Nanobody substitutions against an HTH asnC-type domain-containing protein

The starting design is a nanobody modelled against a helix and a neighbouring strand of an HTH asnC-type domain-containing protein. All structures and binding outcomes here are computational estimates, with no measurement behind them.

Target sequence: MQLDRFDKQILEILTHEDLNLNELSERINLSVSSVHRRIKLLIEANVMTSLKREINYAKLGFKLHILLQVSLSKHDSETFDVFLAEIESIAEVINAYLVTGQSADFIVELVAKDMENYSEILLRRIAKIDNVTALHSSFVIKKYDVFNCHSMLSHI

Starting nanobody: ELQLVESGGGLVQAGGSLTVSCAASGFTYPIFGEGWSRQAPGKERELVAAIYRSGSTEYADTVKGRFTISRDNAKNTLYLQMNSLKPEDTAMYYCAKFVFRGGSTPFYWGQGTQVTVSG

Predicted complex (target, then binder):
């Protein structure tokens, strides 16, 4: 799929802002129908793969943001699928990443209200998962939004 | 390196009592939460009891009123007092600790202690 400047503008805006079709139309100076058609094509081409709204969990009382490193004793796809099924059942989990280049196999992104709530999640839900051999928590102190979509899209 | 050593398991008759303990050997770390899990043959591992940094406790429904978790900070030892034991309490009992360790927060498990309740 070849992206023109309007397609790039739509992608750049939607990665930073939650605008409806009318607001996008006004920002870009295209008709609502043209913006709608372009978004439909981006989705059909699988260039735009998520329409999820981002929640500010800190404002809802989730004071902790955690990157949990998980090591597994077995490294086959069946073991990974079982692990992911268990993780997907945990409401506080927001993302999971299969990684290379370190001792951990997964990085699991979670939120929690406080250390007691997080300790409960670990003790009750995660530590019991078959084949888990190590857990190490990193607490996010600050998240920086440093992505420059315009710079990246200019190389397409 | 922190190691967790469970002890106090054994054979006990139904209706009896037993205390299992978990001693942390090596360097002492601040603890955020700790607890006891159990696993019977062919069954899923389950959390039995937990005690958190605040001192609040949590118990599985199957053990409420019969089991008591406690901590001796001076000995760096976690205890599980098990009363009115039933054959279905037969399992390997594992302790676990979530600790702060110099810029990381590792989670540790012990190797377990066997509790067998005969009817």
């Amino acid at each position: 799929m070849q992206l023109d400047r309007f397609d790039k503008q739509i992608l750049e805006i939607l990665t930073h802002e939650d605008l409806n079709l009318n607001e996008l139309s006004e920002r870009i100076n295209l008709s609502v129908s043209s913006v709608h058609r372009r978004i439909k094509l981006l989705i059909e081409a699988n260039v735009m793969t998520s329409l999820k709204r981002e929640i500010n969990y800190a404002k809802l009382g989730f004071k902790l943001h955690i990157l949990l490193q998980v090591s597994l004793s077995k490294h086959d796809s069946e073991t990974f699928d079982v692990f992911l099924a268990e993780i997907e059942s945990i409401a506080e989990v927001i993302n999971a990443y299969l990684v290379t280049g370190q001792s951990a196999d997964f990085i699991v992104e979670l939120v929690a209200k406080d250390m007691e709530n997080y300790s409960e999640i670990l003790l009750r839900r995660i530590a019991k998962i078959d084949n888990v051999t190590a857990l190490h928590s990193s607490f996010v102190i600050k998240k920086y939004d440093v992505f420059n979509c315009h710079s990246m899209l200019s190389h397409i | 390196e922190l190691q967790l050593v469970e002890s106090g398991g054994g054979l006990v008759q139904a209706g009896g009592s037993l205390t299992v303990s978990c001693a942390a050997s090596g360097f002492t770390y601040p603890i955020f939460g700790e607890g006891w899990s159990r696993q019977a043959p062919g069954k899923e591992r389950e959390l039995v009891a937990a005690i958190y940094r605040s001192g609040s406790t949590e118990y599985a429904d199957t053990v409420k009123g019969r089991f008591t978790i406690s901590r001796d900070n001076a000995k760096n030892t976690l205890y599980l007092q098990m009363n009115s034991l039933k054959p279905e309490d037969t399992a390997m009992y594992y302790c676990a600790k979530f600790v702060f360790r110099g810029g990381s927060t590792p989670f540790y498990w012990g190797q377990g202690t066997q509790v067998t309740v005969s009817g």

Numbering is sequential along each chain. The binder's CDR2 faces the charged side of the helix: Y52 lies against target E116, S119 and E120, S54 and S56 hydrogen-bond to target E116, and E58 forms a salt bridge with target R124. CDR3 pairs its backbone with the strand, T105 with target S137 and F107 with target L135. Binder F32, L47, F98 and F107 cover a hydrophobic patch that includes target M115, Y118, L122 and L123, while framework W109 rests along target V132 to L135. Each variant is made from, and compared with, the incumbent, the best design so far.

1. What does T105->S do in CDR3? Result: predicted affinity increases. Serine keeps the backbone hydrogen bond to target S137 but gives up threonine's additional bond to that residue and its packing against target F139. These losses do not explain the gain. The variant becomes the incumbent.

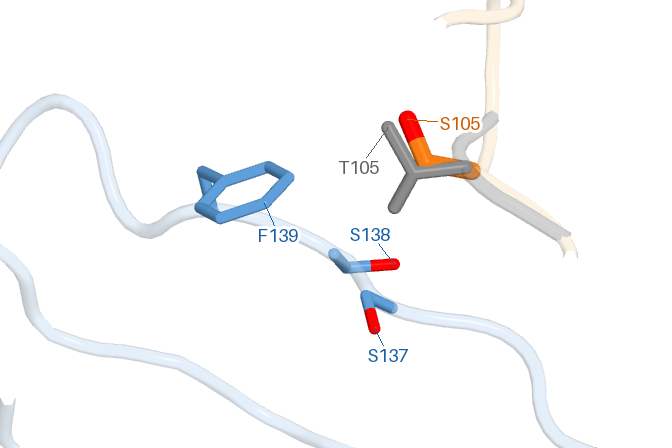
T105->S beside target S137, S138 and F139, with the old side chain gray, the new one orange and target residues blue. These views use one predicted model apiece and draw its polar contacts as dashes; a bond that most other predictions lack is treated as absent in the text.

2. How does S54->K in CDR2 fare with A96->T and F98->L in CDR3? Result: predicted binding is far weaker. In the incumbent, F98 touches target Y118, S119, L122, S137 and F139, while S54 and A96 only graze the target. The variant cannot be placed reliably. Losing the aromatic ring may matter, but no substitution is isolated.

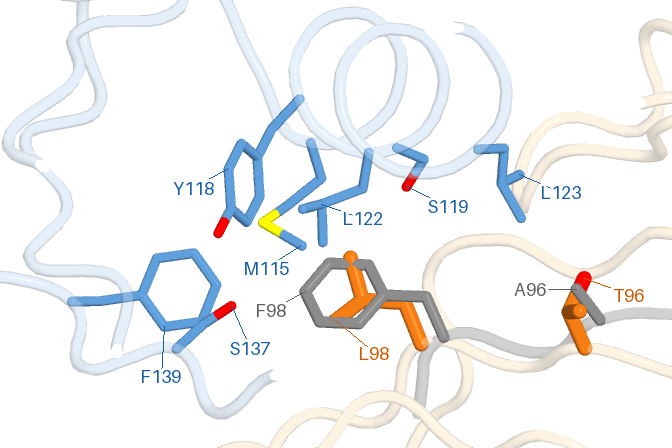
F98->L and A96->T near target Y118, L122, L123 and F139.

3. What follows from S56->R in CDR2? Result: computed binding goes up sharply. Serine offers a hydrogen bond to target E116, whereas the longer, positive arginine forms salt bridges with E116 and E120, a charge match that probably drives the gain. Elsewhere, binder S54 gains a hydrogen bond to target E116 and binder F98 and F100 reach target M115, though binder E44 loses a salt bridge to target K128. R56 is carried forward.

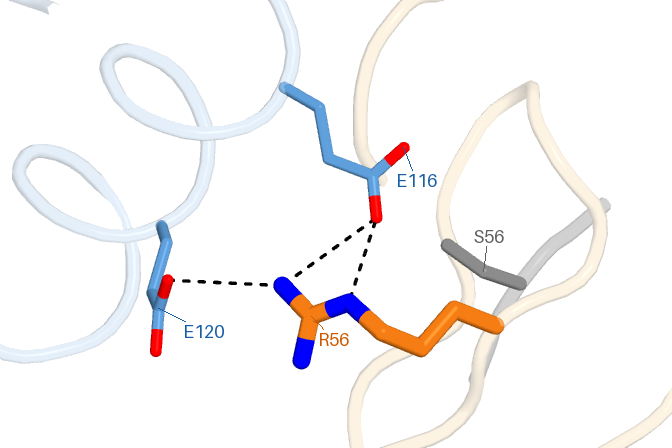
S56->R with target E116 and E120.

4. What is the effect of P106->S in CDR3? Result: it is predicted to weaken binding. Proline only brushes target L135 and H136. Serine hydrogen-bonds to H136, and binder S105 adds a bond to target S137. However, binder F98 leaves target S137 and F139, and binder F100 leaves target M115. In this background, the lost packing may outweigh the new bonds.

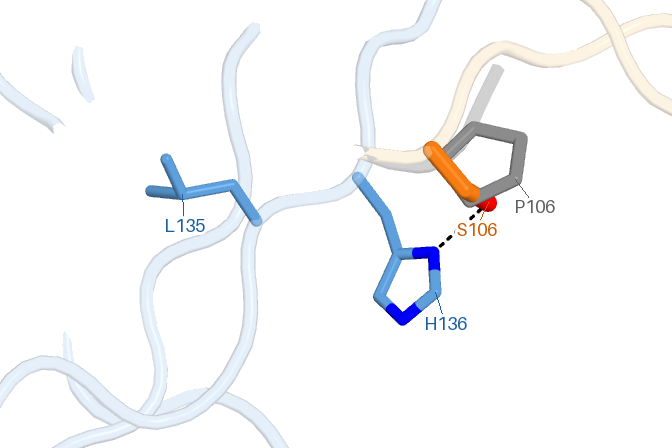
P106->S next to target L135 and H136.

5. What happens when T57->L and E58->D in CDR2 join F98->H in CDR3? Result: predicted affinity decreases greatly. Position 57 makes no lasting contact either way, and D58, like E58, pairs with target R124 while sitting near the like-charged E120. H98 hydrogen-bonds to target S119 but loses S137 and F139, and binder S105 loses its backbone bond to target S137. Disturbed strand pairing is a possible cause, though no single substitution can be blamed.

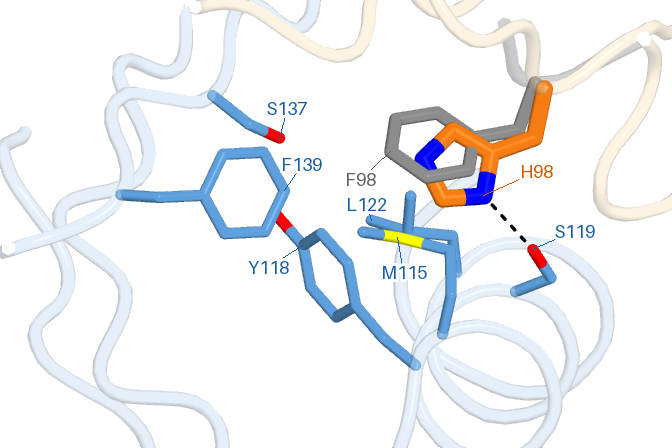
F98->H among target M115, Y118, S119 and L122.

6. How does F32->L in CDR1 compare? Result: the variant is predicted to bind worse. Leucine still touches target M115, but binder F98 and F100 no longer do, and F98 also loses target F139. The ring at position 32 may help organize these neighbouring phenylalanines.

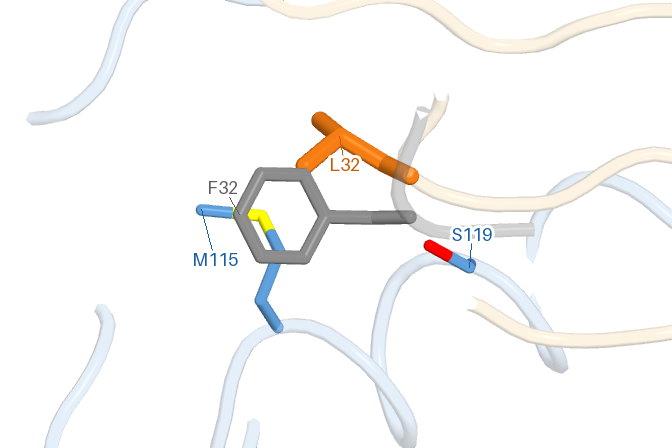
F32->L with target M115 and S119.

7. What does Y52->R do in CDR2? Result: computed binding goes down steeply. Tyrosine lies across target E116, S119 and E120, and with arginine no dependable arrangement emerges. The site seems to need the ring's packing, so nearby acidic residues alone are a poor guide.

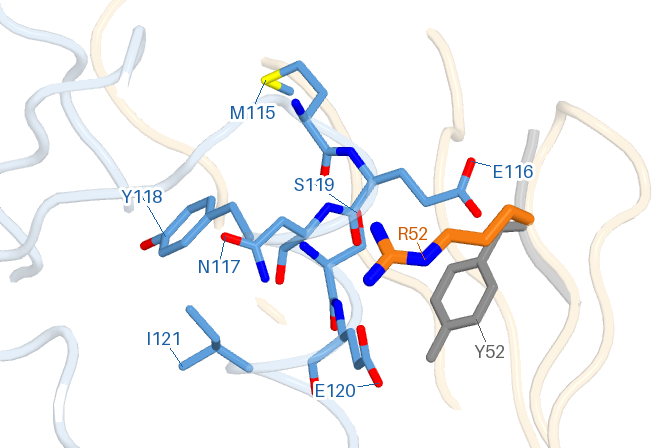
Y52->R overlaid on the incumbent's pose, near target E116, S119 and E120.

8. What comes of S105->Y in CDR3? Result: predicted binding is about the same. Tyrosine keeps the backbone bond to target S137 and adds packing against M115, S137 and F139. Meanwhile binder F98 and F100 lose target F139, and F100 loses target M115, so the changes may cancel. The incumbent keeps S105.

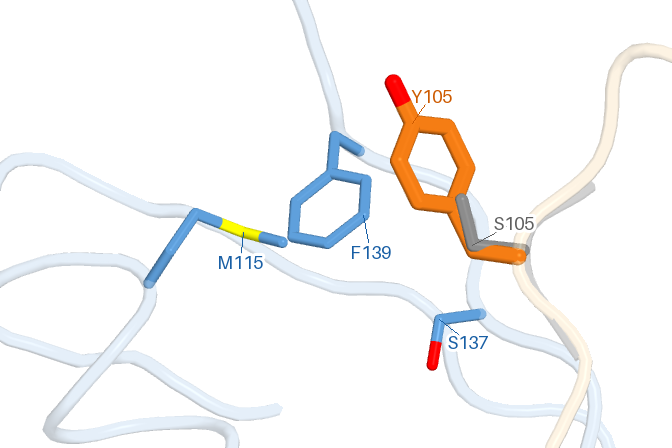
S105->Y beside target M115, S137 and F139.

9. How does S104->L fare in CDR3? Result: predicted binding is much weaker. Serine sits lightly against target H136, S137 and S138. The leucine variant has no trustworthy placement, so its contacts cannot explain the drop.

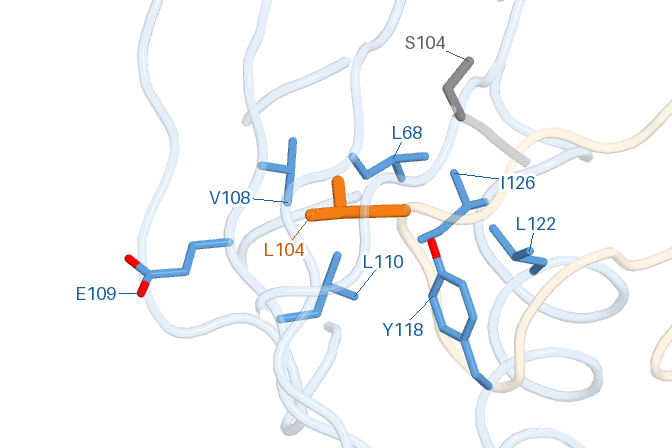
S104->L overlaid on the incumbent's pose, with target L68, V108, L110, Y118 and L122.

10. What about S104->R at the same position? Result: predicted affinity is essentially unchanged. Arginine reaches beyond serine to hydrogen-bond with target Q69 and rest against Q69 and H136, without net benefit. Since this long side chain fits, size alone is unlikely to explain the leucine result; polarity or branching may matter. S104 stays.

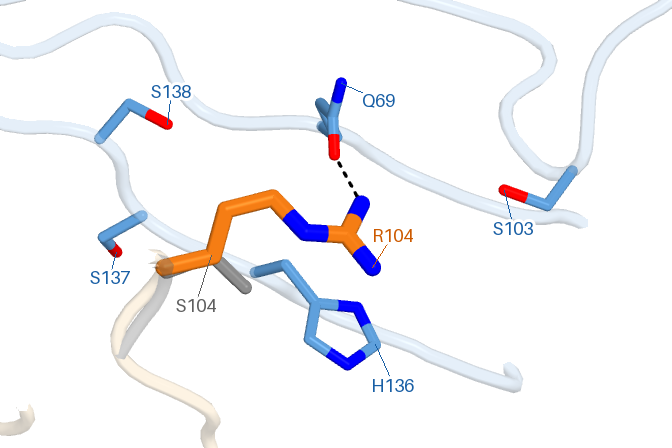
S104->R near target Q69, H136 and S137.

11. What follows from G35->L in CDR1, Y52->R in CDR2 and A96->L in CDR3? Result: the variant is predicted to bind far worse. It finds no reliable fit. Binder G35 and A96 just reach target L123, so leucines might crowd it, but Y52->R alone already causes a large predicted loss, leaving their effect unknown.

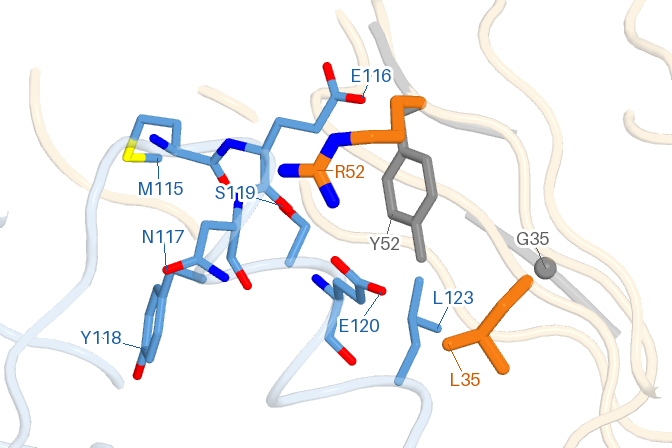
Y52->R and G35->L overlaid on the incumbent's pose, near target E116, S119, E120 and L123.

12. How do F32->M, S54->L and F98->S, one in each CDR, act together? Result: predicted affinity decreases sharply. They remove the rings that cover target M115 and its hydrophobic neighbours, along with the hydroxyl that bonds to target E116. Any of these losses could contribute, and the modelled complex is too uncertain to show new contacts.

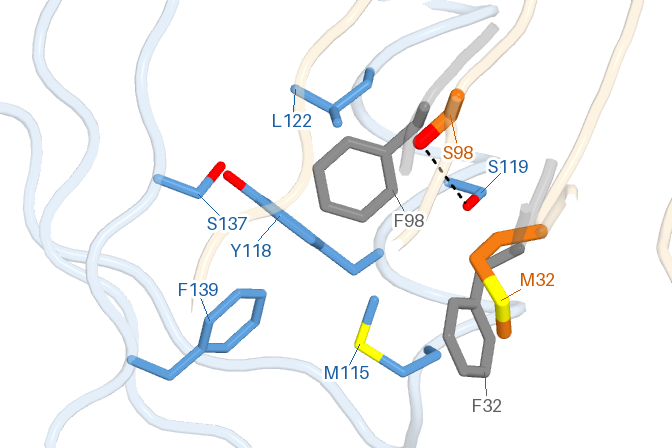
F98->S and F32->M with target M115, Y118, L122 and F139.

13. What happens with F32->Y, R56->I and F107->I, again one in each CDR? Result: computed binding goes down greatly. The variant's position is unresolved. I56 cannot form salt bridges with target E116 and E120, making it a plausible cause. The changes at binder 32, against target M115, and binder 107, against target L122, L123, A127 and L135, may also contribute.

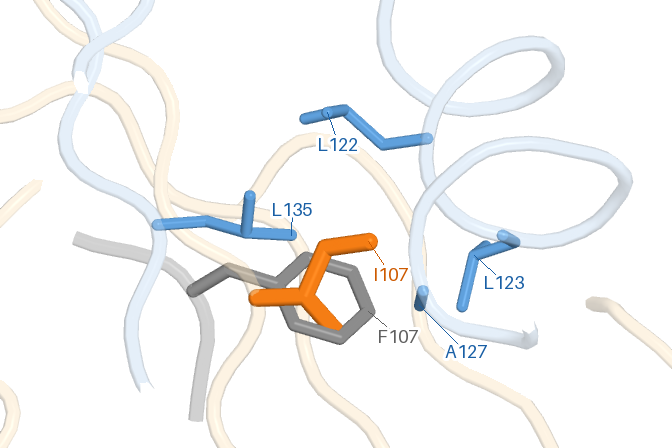
F107->I overlaid on the incumbent's pose, with target L122, L123, A127 and L135.

14. What is the effect of G33->H in CDR1? Result: it is predicted to weaken binding severely. Glycine lies just within reach of target S119 and L123, and the histidine variant yields no convincing complex. There is probably too little room for a ring so near the helix.

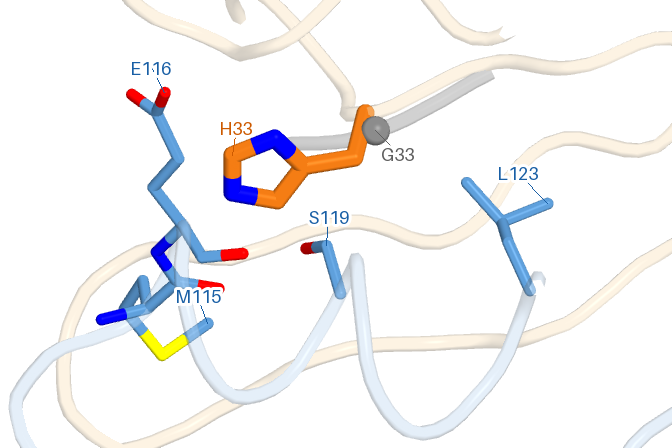
G33->H overlaid on the incumbent's pose, near target S119 and L123.

15. How do F98->H, P106->S and F107->L combine in CDR3? Result: predicted binding is stronger. H98 stays against target Y118, S119 and L122, trading its other packing for a hydrogen bond to S119. S106 bonds to target H136. L107 loses target L122 but retains L123, A127 and L135, including the backbone bond. New hydrogen bonds also join the binder's G33 backbone to target S119 and binder S105 to target S137. P106->S alone, and F98->H in another combination, come with weaker predicted binding, so context appears to matter. The smaller L107 may let these polar groups settle, but it is never tested alone. All three substitutions enter the incumbent.

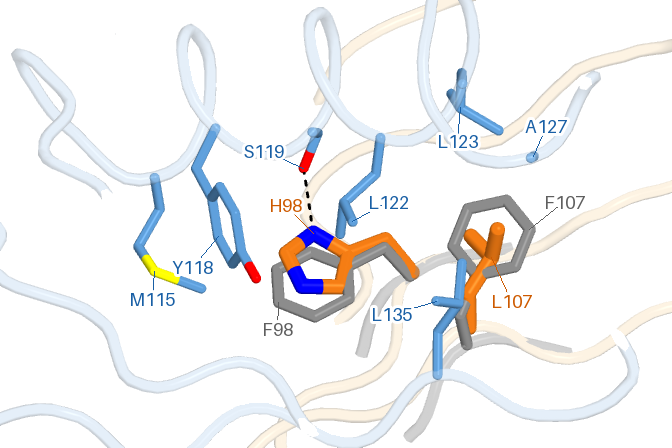
F98->H and F107->L among target Y118, S119, L122, L123 and L135.

16. What does F32->L in CDR1 do in this background? Result: computed binding stays about level. Leucine keeps the contact with target M115, although binder G33 loses its bond to target S119. The contrast with variant 6 suggests that the ring matters less once binder position 98 no longer shares target M115. F32 is retained.

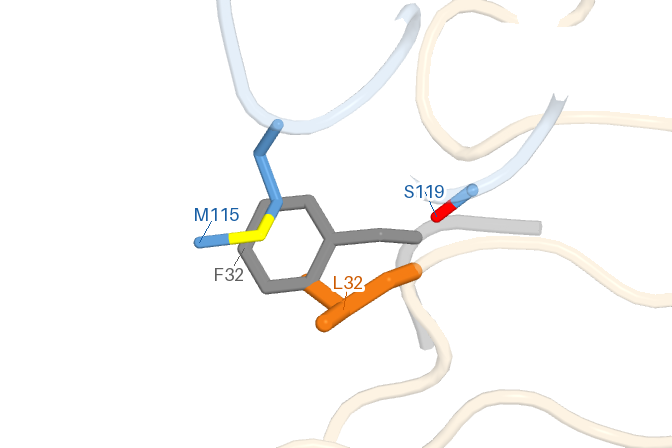
F32->L beside target M115 and S119.

The best design overall is variant 15, which carries S56->R, F98->H, T105->S, P106->S and F107->L. It is predicted to bind far better than the start, with moderate confidence in the modelled interface.

Final nanobody: ELQLVESGGGLVQAGGSLTVSCAASGFTYPIFGEGWSRQAPGKERELVAAIYRSGRTEYADTVKGRFTISRDNAKNTLYLQMNSLKPEDTAMYYCAKHVFRGGSSSLYWGQGTQVTVSG

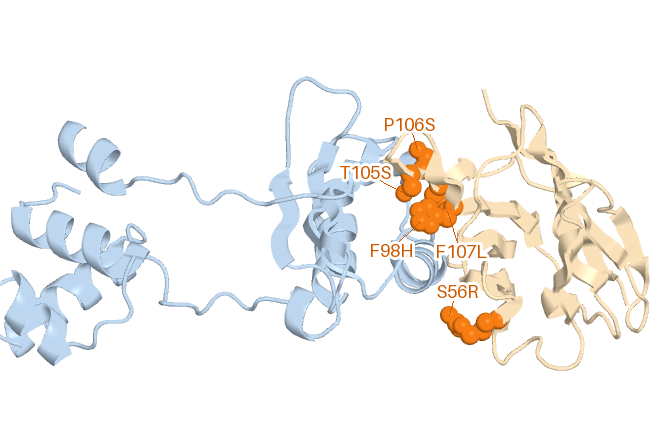
The whole final complex, with the target pale blue, the binder pale orange and side chains that differ from the start as orange spheres.

Against this target, the predictions favor a binder that matches the helix's charges while pairing with the strand. The clearest preference is arginine at binder position 56, facing target E116 and E120. Beside it, the best design keeps an aromatic Y52, a hydrogen-bonding S54 and an acidic E58 opposite target R124.

Along the strand, the predictions favor intact backbone bonds from binder 105 and 107 to target S137 and L135, with serine or tyrosine at 105. Binder H98, S106 and L107 are favored as a set, offering hydrogen bonds to target S119 and H136 and hydrophobic cover for L123 and L135. In that setting, either phenylalanine or leucine at binder 32 serves against target M115. Framework L47 and W109 add packing, though neither is varied.

The predictions argue against histidine at binder 33, arginine at 52, leucine at 104 and P106->S on its own. Combinations that put leucine or serine at 98, or enlarge 35 and 96, also fare poorly, although their individual effects remain unknown.